# Reshaping a minibinder against the 5'-nucleotidase SurE

A tyrosine sits in a loop of the 5'-nucleotidase SurE from Ruthia magnifica subsp. Calyptogena magnifica, offering a binder an aromatic ring, a hydroxyl and its backbone. With a neighboring helix and strands, it forms the site for a 70-residue minibinder. Every gain, loss and tie described here, like every structure, is a computational estimate rather than a measurement.

Target sequence: MKILISNDDGYQAPGIVQLAQSLTQEHEIIVVAPSENKSASSSSLTFDNPLRPIQISNNVYKIDATPSDCVHLALCGFLNEKIDLVVTGINFGANLGDDVIYSGTVAGAIEGRFLGLPSVAISLASWKGQHFETAGIIAKQLINQISHTQLSHDTVLNVNVPDVSLNYIKGFQTTRLGKRHMSEQSVADKDDPTLYWIGENGKEADNGVGTDFHAIANYYVSVTPLQIDLTKYNEIDTVSKWLNQIK

Starting binder: GNNMFLKFIYDLYKKSAKAKTEAELKAVFDQTYDDYKNGVYDDDSNDTGEQVKESFNELYEQLLAELLAQ

Backbone model:
């Protein structure tokens, strides 16, 4: 396959380099990724200024842009290549539960929704980053079998890998997103009280069996099928009935 | 096939993990870049060659900052 790889950590981050190395023997890899870490701003498309892809080497490009921009421009713009699959990652850190909403790793994979195969977002679920090679092996296993799925092309697979050596991985679990409590309070900067830091993510509220949080805590690779259509179909009638009561 | 840059960056991360001093880290980077240059015979663009050098320098500064912060 010809696989487009991107991330939100930057074009030469350890995770994307590992991902490319894990796949390059069996697939043609094209990297189009941010010039630097875009984790905090990575879920948006840039419409208000032009973007410049810069070729680093054959099949490796950087753009001073979000991962969504990178994938979009690669698929709909400057690459003269037919791409079969989008894979984002391997992210340095987890993308679990409600955090998926803010994930540039997931957002970049969503841009592959028009291709014939489900896009894949892959994360190493740790801040230590000790076992990217484990996540690379897992990525290779999944991607080599991706053409045998009966999943719709607009499915995004959100994959989180425990940061352990491969022999400690107990297997795969198909999961649902867990939930977090509300975020921690914003904190004023020590040196400039007019600046504030965004508070830490809330603690896990729903981390029960079947969740992505539970799978990671028990040394399973978590695979969560995500839908892109955010419509809450089972509440359309409820909303309609309520609207009919508005005077 | 065309992922030599990424292969050398991968090798660079593995070798740099063993460096404990600035001198050791610099030696790893200098040797790896020289090996890359000597392995790359197709220079289709001066900008591409310059971008690879800049990329190695950017990563060196990042890893040096991390080493010194320990």
């Amino acid at each position: 396959m010809k696989i487009l790889i991107s991330n939100d950590d930057g074009y030469q981050a350890p995770g994307i380099v590992q991902l490319a190395q894990s796949l390059t023997q069996e697939h043609e890899i094209i990297v189009v990724a941010p010039s630097e870490n875009k984790s905090a701003s990575s879920s948006s498309l840039t419409f208000d200024n032009p973007l410049r892809p810069i070729q680093i080497s054959n099949n490796v490009y950087k753009i001073d842009a979000t991962p969504s921009d990178c994938v979009h421009l690669a698929l709909c713009g400057f690459l003269n290549e037919k791409i079969d699959l989008v894979v984002t990652g391997i992210n340095f850190g987890a993308n679990l539960g409600d955090d998926v909403i803010y994930s540039g790793t997931v957002a970049g994979a969503i841009e592959g929704r028009f291709l014939g195969l489900p896009s894949v977002a892959i994360s190493l679920a740790s801040w230590k980053g000790q076992h990217f090679e484990t996540a690379g092996i897992i990525a290779k296993q999944l991607i080599n079998q991706i053409s045998h799925t009966q999943l719709s092309h607009d499915t995004v697979l959100n994959v989180n890998v425990p940061d352990v050596s491969l022999n400690y991985i107990k297997g795969f679990q198909t999961t649902r997103l867990g939930k977090r409590h509300m975020s921690e309070q914003s904190v004023a900067d020590k040196d400039d009280p007019t600046l504030y830091w965004i508070g830490e993510n809330g603690k896990e509220a729903d981390n029960g069996v079947g969740t992505d949080f539970h799978a990671i805590a028990n040394y399973y690779v978590s695979v969560t099928p995500l839908q892109i259509d955010l419509t809450k179909y089972n509440e359309i009638d409820t909303v309609s009935k309520w609207l009919n009561q508005i005077k | 096939g065309n992922n030599m840059f990424l292969k050398f960056i991968y090798d660079l991360y593995k070798k740099s993990a063993k460096a404990k001093t600035e001198a050791e880290l610099k030696a790893v980077f200098d040797q790896t870049y020289d090996d890359y240059k000597n392995g790359v015979y197709d220079d289709d663009s001066n900008d591409t060659g310059e971008q690879v050098k800049e990329s190695f320098n950017e990563l060196y500064e990042q890893l040096l900052a991390e080493l010194l912060a320990q």

From the binder's first helix, Phe5 meets target Tyr11, Ile56, Ser57 and Val60, while binder Leu6, Ile9, Tyr10 and Tyr13 line the adjacent surface. Its third helix contributes Gln51 and Ser55. Each candidate is built from the running best and compared with it.

## S55A

The S55A candidate ranks about level with the start. Binder Ser55 loses its side-chain hydrogen bond to target Tyr11, but alanine still touches that residue and keeps a backbone hydrogen bond to target Gln12. The hydroxyl appears dispensable, and the starting design stays.

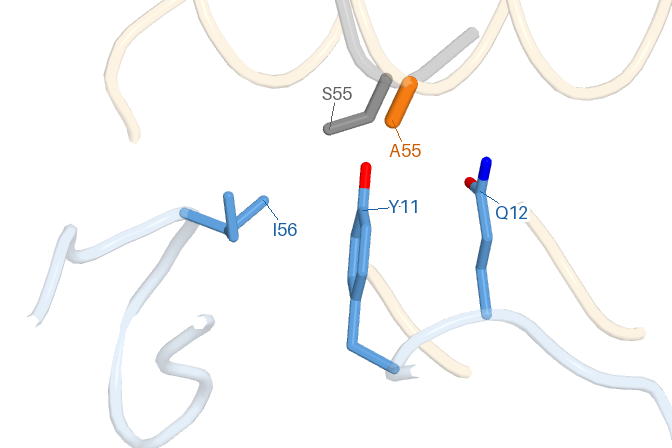
S55A, with the old side chain in gray, the new one in orange, and target Tyr11, Gln12 and Ile56 in blue. Here and below, any dashes link polar atoms that lie close in one sampled model; some don't hold up in repeat predictions, and the text doesn't count them.

## N3Y+V52I+N57E

With N3Y+V52I+N57E, computed binding goes down. In the binder's opening loop, Tyr3 reaches target Thr24 and hydrogen-bonds to the Ile29 backbone, where asparagine only skimmed the surface. Binder position 52 still grazes target Ile56, and position 57 has no steady partner. Meanwhile, binder Gln51 and Ser55 lose packing against target Ile54 and Tyr11, respectively. No single substitution can be blamed, and all are dropped.

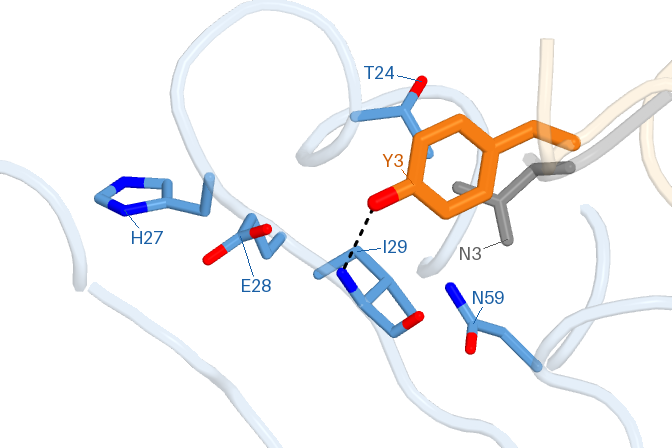
N3Y near target Thr24, His27, Glu28, Ile29 and Asn59.

## L6Y

L6Y ranks slightly higher and becomes the running best. Leucine at this first-helix position rests against target Val31 and Val60. Tyrosine keeps both, extends to target Val17 and Ala20, and hydrogen-bonds to the Tyr11 backbone. The longer side chain probably fills this hydrophobic patch better while finding a polar partner for its tip.

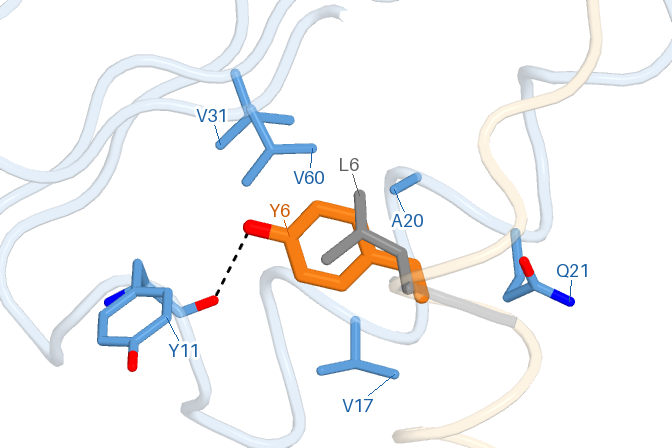
L6Y among target Tyr11, Val17, Ala20, Val31 and Val60.

## K18E+S45I+N57D

The combination K18E+S45I+N57D leaves computed binding about unchanged. In a binder loop, Ile45 adds target Gln55 to the Asn58 contact that serine made, while binder positions 18 and 57 remain without steady contacts. The extra contact with a polar edge brings no evident benefit, and the set is not kept.

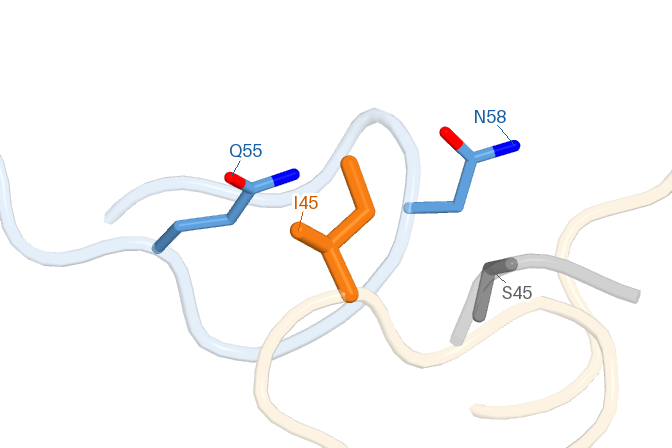
S45I beside target Gln55 and Asn58, with the old binder laid onto the new pose.

## Y10F

Y10F ties, roughly, with the running best. Either ring lies against Val17 and Gln21 on the target helix, suggesting that the hydroxyl of binder Tyr10 adds little. Tyrosine stays.

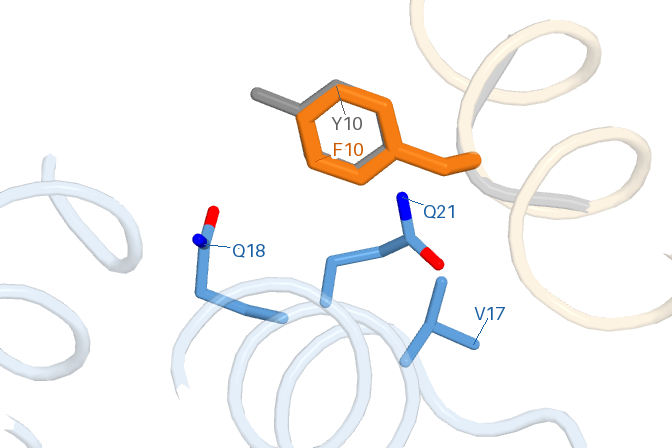
Y10F facing target Val17, Gln18 and Gln21.

## F8M+Y10F+T48F

F8M+Y10F+T48F comes out ahead in the prediction, and all three substitutions carry forward. Binder Thr48, in a loop, had no steady contact, whereas Phe48 lies across target Gln55, Ile56 and Ser57. Binder position 8 stays off the interface, and Phe10 keeps tyrosine's partners.

Because Y10F alone is neutral, a broad ring covering the target strand is a plausible explanation. However, T48F is not tested separately from the other two.

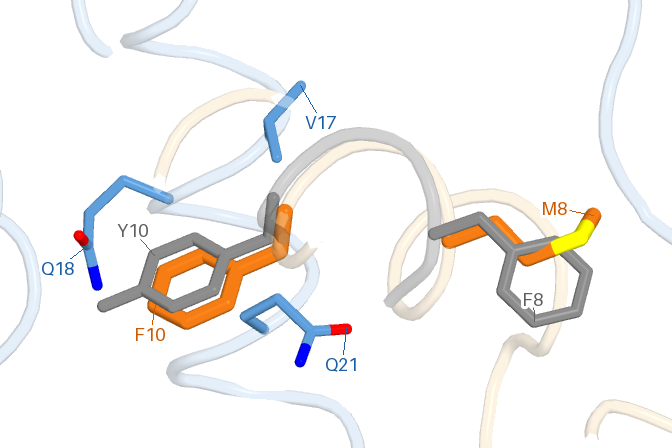
Y10F and F8M, with target Val17, Gln18 and Gln21.

## S55A on the Phe48 design

On this background, S55A again makes little difference to the ranking. Alanine gives up the hydrogen bond to target Tyr11 but preserves the packing there and the backbone bond to target Gln12. Serine is retained.

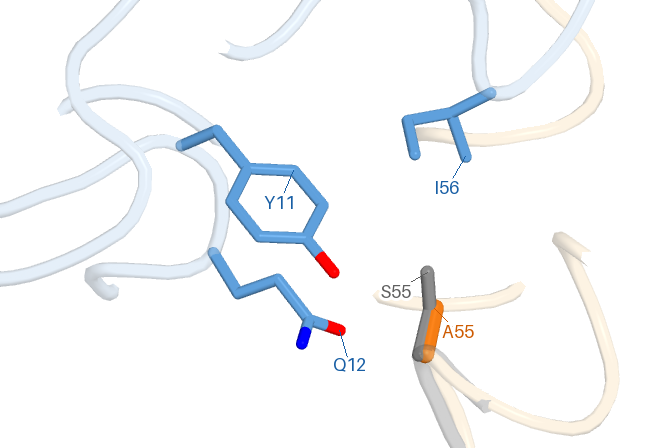
S55A next to target Tyr11, Gln12 and Ile56.

## V52I

Computed binding goes up slightly with V52I, which joins the running best. Both valine and isoleucine only brush target Ile56 from the third helix, so the contacts do not explain the gain. This substitution also belonged to the earlier losing trio, a reminder that a group's result need not apply to each member.

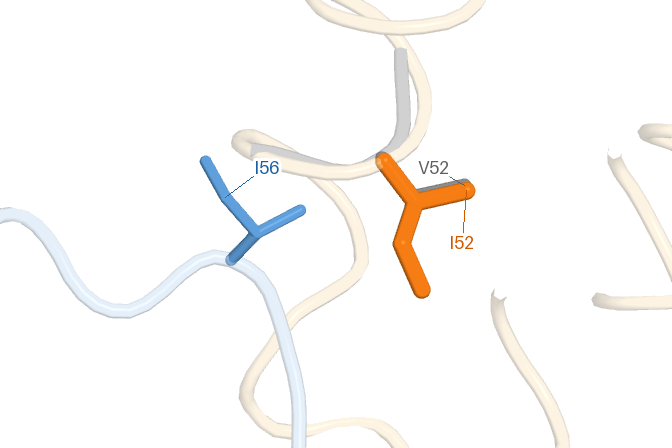
V52I near target Ile56.

## Q51E

Q51E ranks about the same and is set aside. Glutamate, like glutamine, leans on target Ile56 from the third helix. Their similar shapes may matter more than their different charges, since the carboxylate finds no salt bridge.

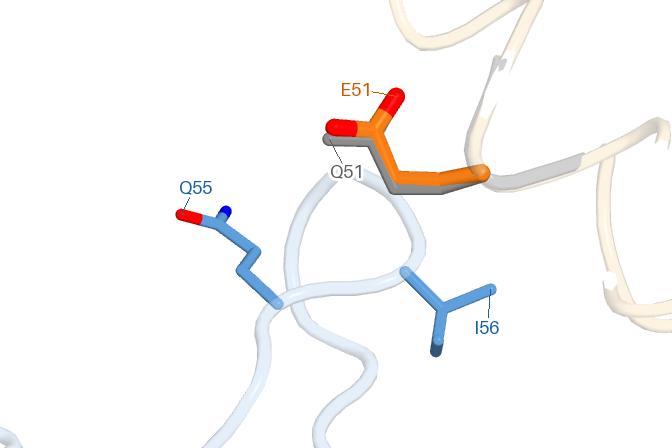
Q51E alongside target Gln55 and Ile56.

## N2Q

N2Q comes out even in the prediction. Near the binder's N-terminus, either amide makes only glancing contact with target Thr24, so the added length gains no new partner. Asparagine stays.

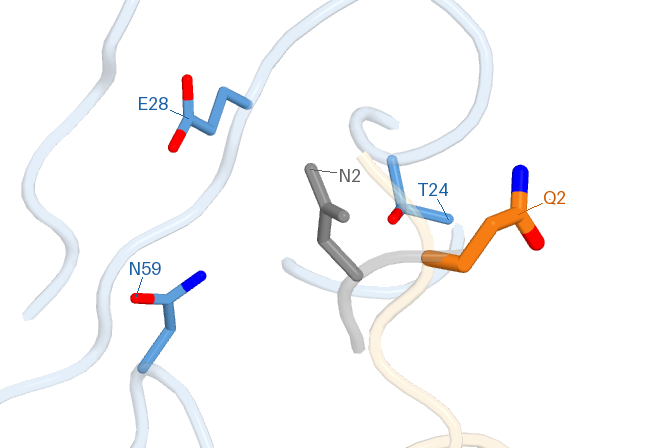
N2Q with target Thr24, Glu28 and Asn59.

## N2Y+F5S+S55W

The N2Y+F5S+S55W candidate ranks far lower and is discarded. Its placement on the target is too uncertain for new contacts to be read. Serine removes the binder ring that touched target Tyr11, Ile56 and Val60, and tryptophan may crowd the target loop where binder Ser55 fitted. Either could hurt, and an effect of N2Y cannot be excluded.

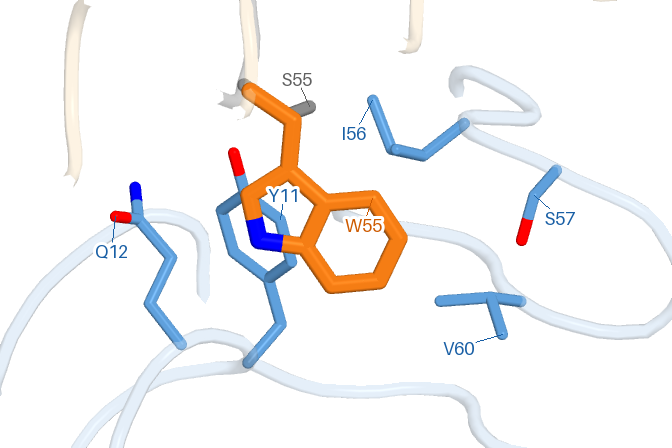
S55W with target Tyr11, Gln12, Ile56, Ser57 and Val60.

## I9L+S45I

With I9L+S45I, computed binding goes up, giving a new running best. On the first helix, Leu9 keeps isoleucine's contact with target Val17 and adds Gln12. Binder Ser55 now hydrogen-bonds to that glutamine through its side chain instead of its backbone. Binder position 45 has no steady contact before or after.

Leucine's different branching and greater preference for helices may help, although the two substitutions are not separated here.

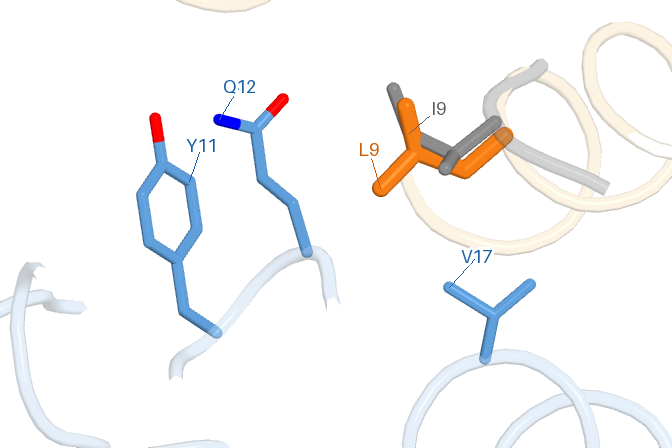
I9L beside target Tyr11, Gln12 and Val17.

## Y6L+Y13M

Y6L+Y13M comes out far behind in the prediction, so both tyrosines stay. Binder Leu6 loses target Val17 and the hydrogen bond to the Tyr11 backbone. Binder Met13 still touches target Gln12, Pro14 and Val17, but loses Ala13 and the bond to the Gln12 backbone.

Much hydrophobic contact survives, which suggests that the rings and their hydroxyls matter. Since L6Y brought only a slight gain, Y13M or the combined loss may account for much of this drop.

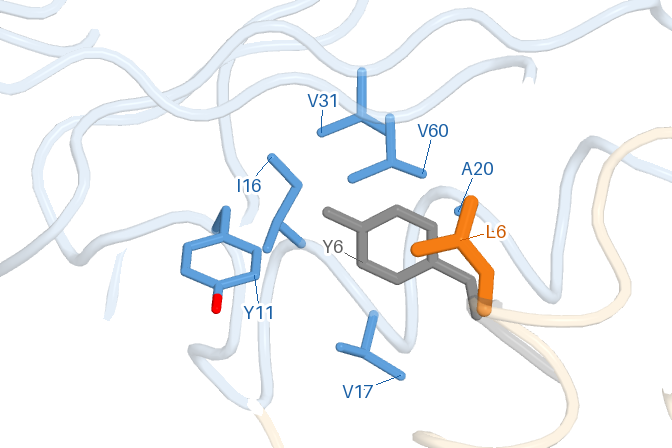
Y6L among target Tyr11, Val17, Ala20, Val31 and Val60.

## S55A on the Leu9 design

Once more, S55A ranks about level and is not adopted. This time alanine forfeits hydrogen bonds to both target Tyr11 and Gln12 while remaining against Tyr11. New contacts elsewhere, including a salt bridge from binder Glu54 to target Lys62, may compensate, but repeated ties suggest that the hydroxyl is optional.

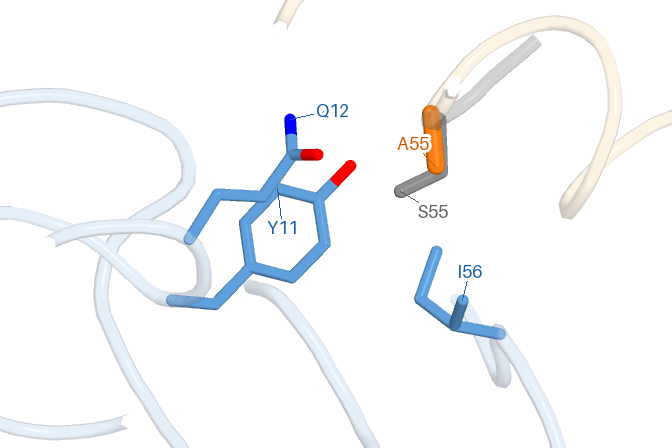
S55A near target Tyr11, Gln12 and Ile56.

## Q51E on the Leu9 design

Computed binding holds roughly steady with Q51E. Both side chains rest on target Ile56, again suggesting that this position tolerates a negative charge. The running best keeps glutamine.

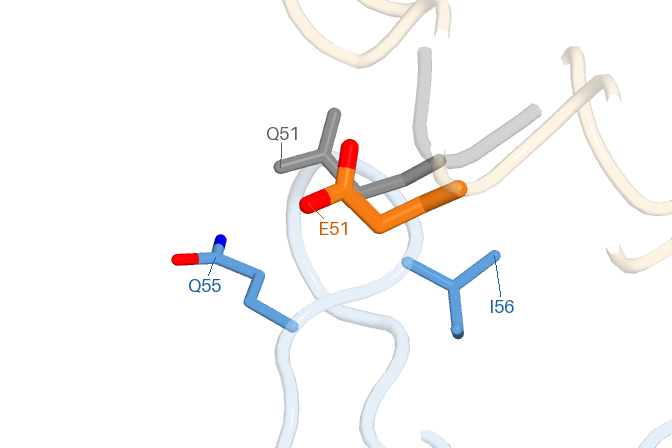
Q51E beside target Gln55 and Ile56.

## D42G

D42G leaves the ranking essentially where it was and is not carried forward. Neither aspartate nor glycine at this binder loop position engages the target steadily, which fits the lack of effect.

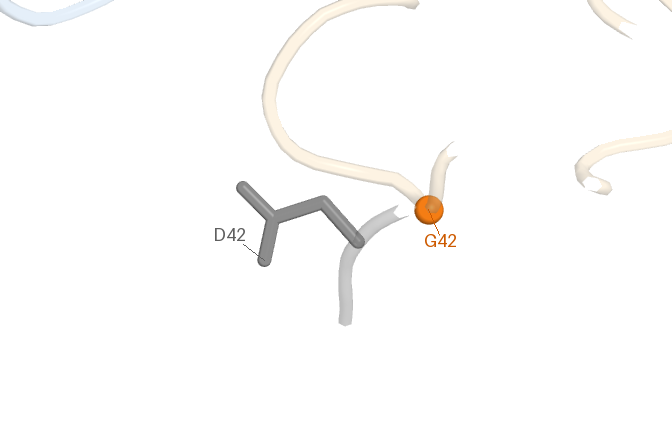
D42G, with no target residue close enough to be drawn.

## F5Q

With F5Q, computed binding goes down sharply, and the candidate is rejected. Binder Phe5 bridges target Tyr11, Ile56 and Val60, whereas the glutamine variant has no reliably predicted arrangement on the target. A flexible, polar amide is probably a poor replacement for a ring on this hydrophobic surface. That reading also fits the earlier large drop involving F5S.

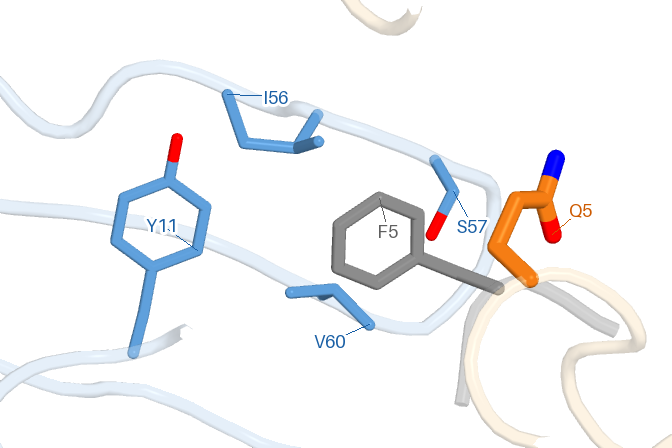
F5Q with target Tyr11, Ile56, Ser57 and Val60.

## The overall best design

The best design carries L6Y+F8M+I9L+Y10F+S45I+T48F+V52I. It ranks far higher than the start, and its interface is predicted with confidence.

Final binder: GNNMFYKMLFDLYKKSAKAKTEAELKAVFDQTYDDYKNGVYDDDINDFGEQIKESFNELYEQLLAELLAQ

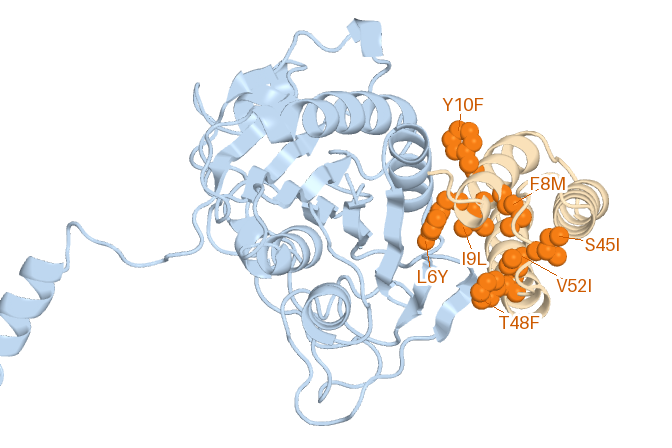
The whole final complex, with the target in pale blue, the binder in pale orange and side chains that differ from the start as orange spheres.

## What this target wants from a binder

The predictions favor an aromatic face on the binder's first helix. Position 5 suits phenylalanine, against target Tyr11, Ile56 and Val60. Positions 6 and 13 suit tyrosines, which combine hydrophobic contact with hydrogen bonds to the target backbone at Tyr11 and Gln12. Binder position 10 accepts phenylalanine or tyrosine.

Binder Leu9, against target Gln12 and Val17, and binder Phe48, across the target's Ile56 strand, each belong to a favored combination. Binder Ile52 adds a slight predicted gain. Nearby, position 55 accepts a small serine or alanine, and position 51 glutamine or glutamate.

The predictions argue against a polar side chain at binder position 5 and against replacing Tyr6 and Tyr13 together. Bulk at position 55 is suspect, though untested alone. The single substitutions tried at peripheral positions 2 and 42 offer no evident advantage.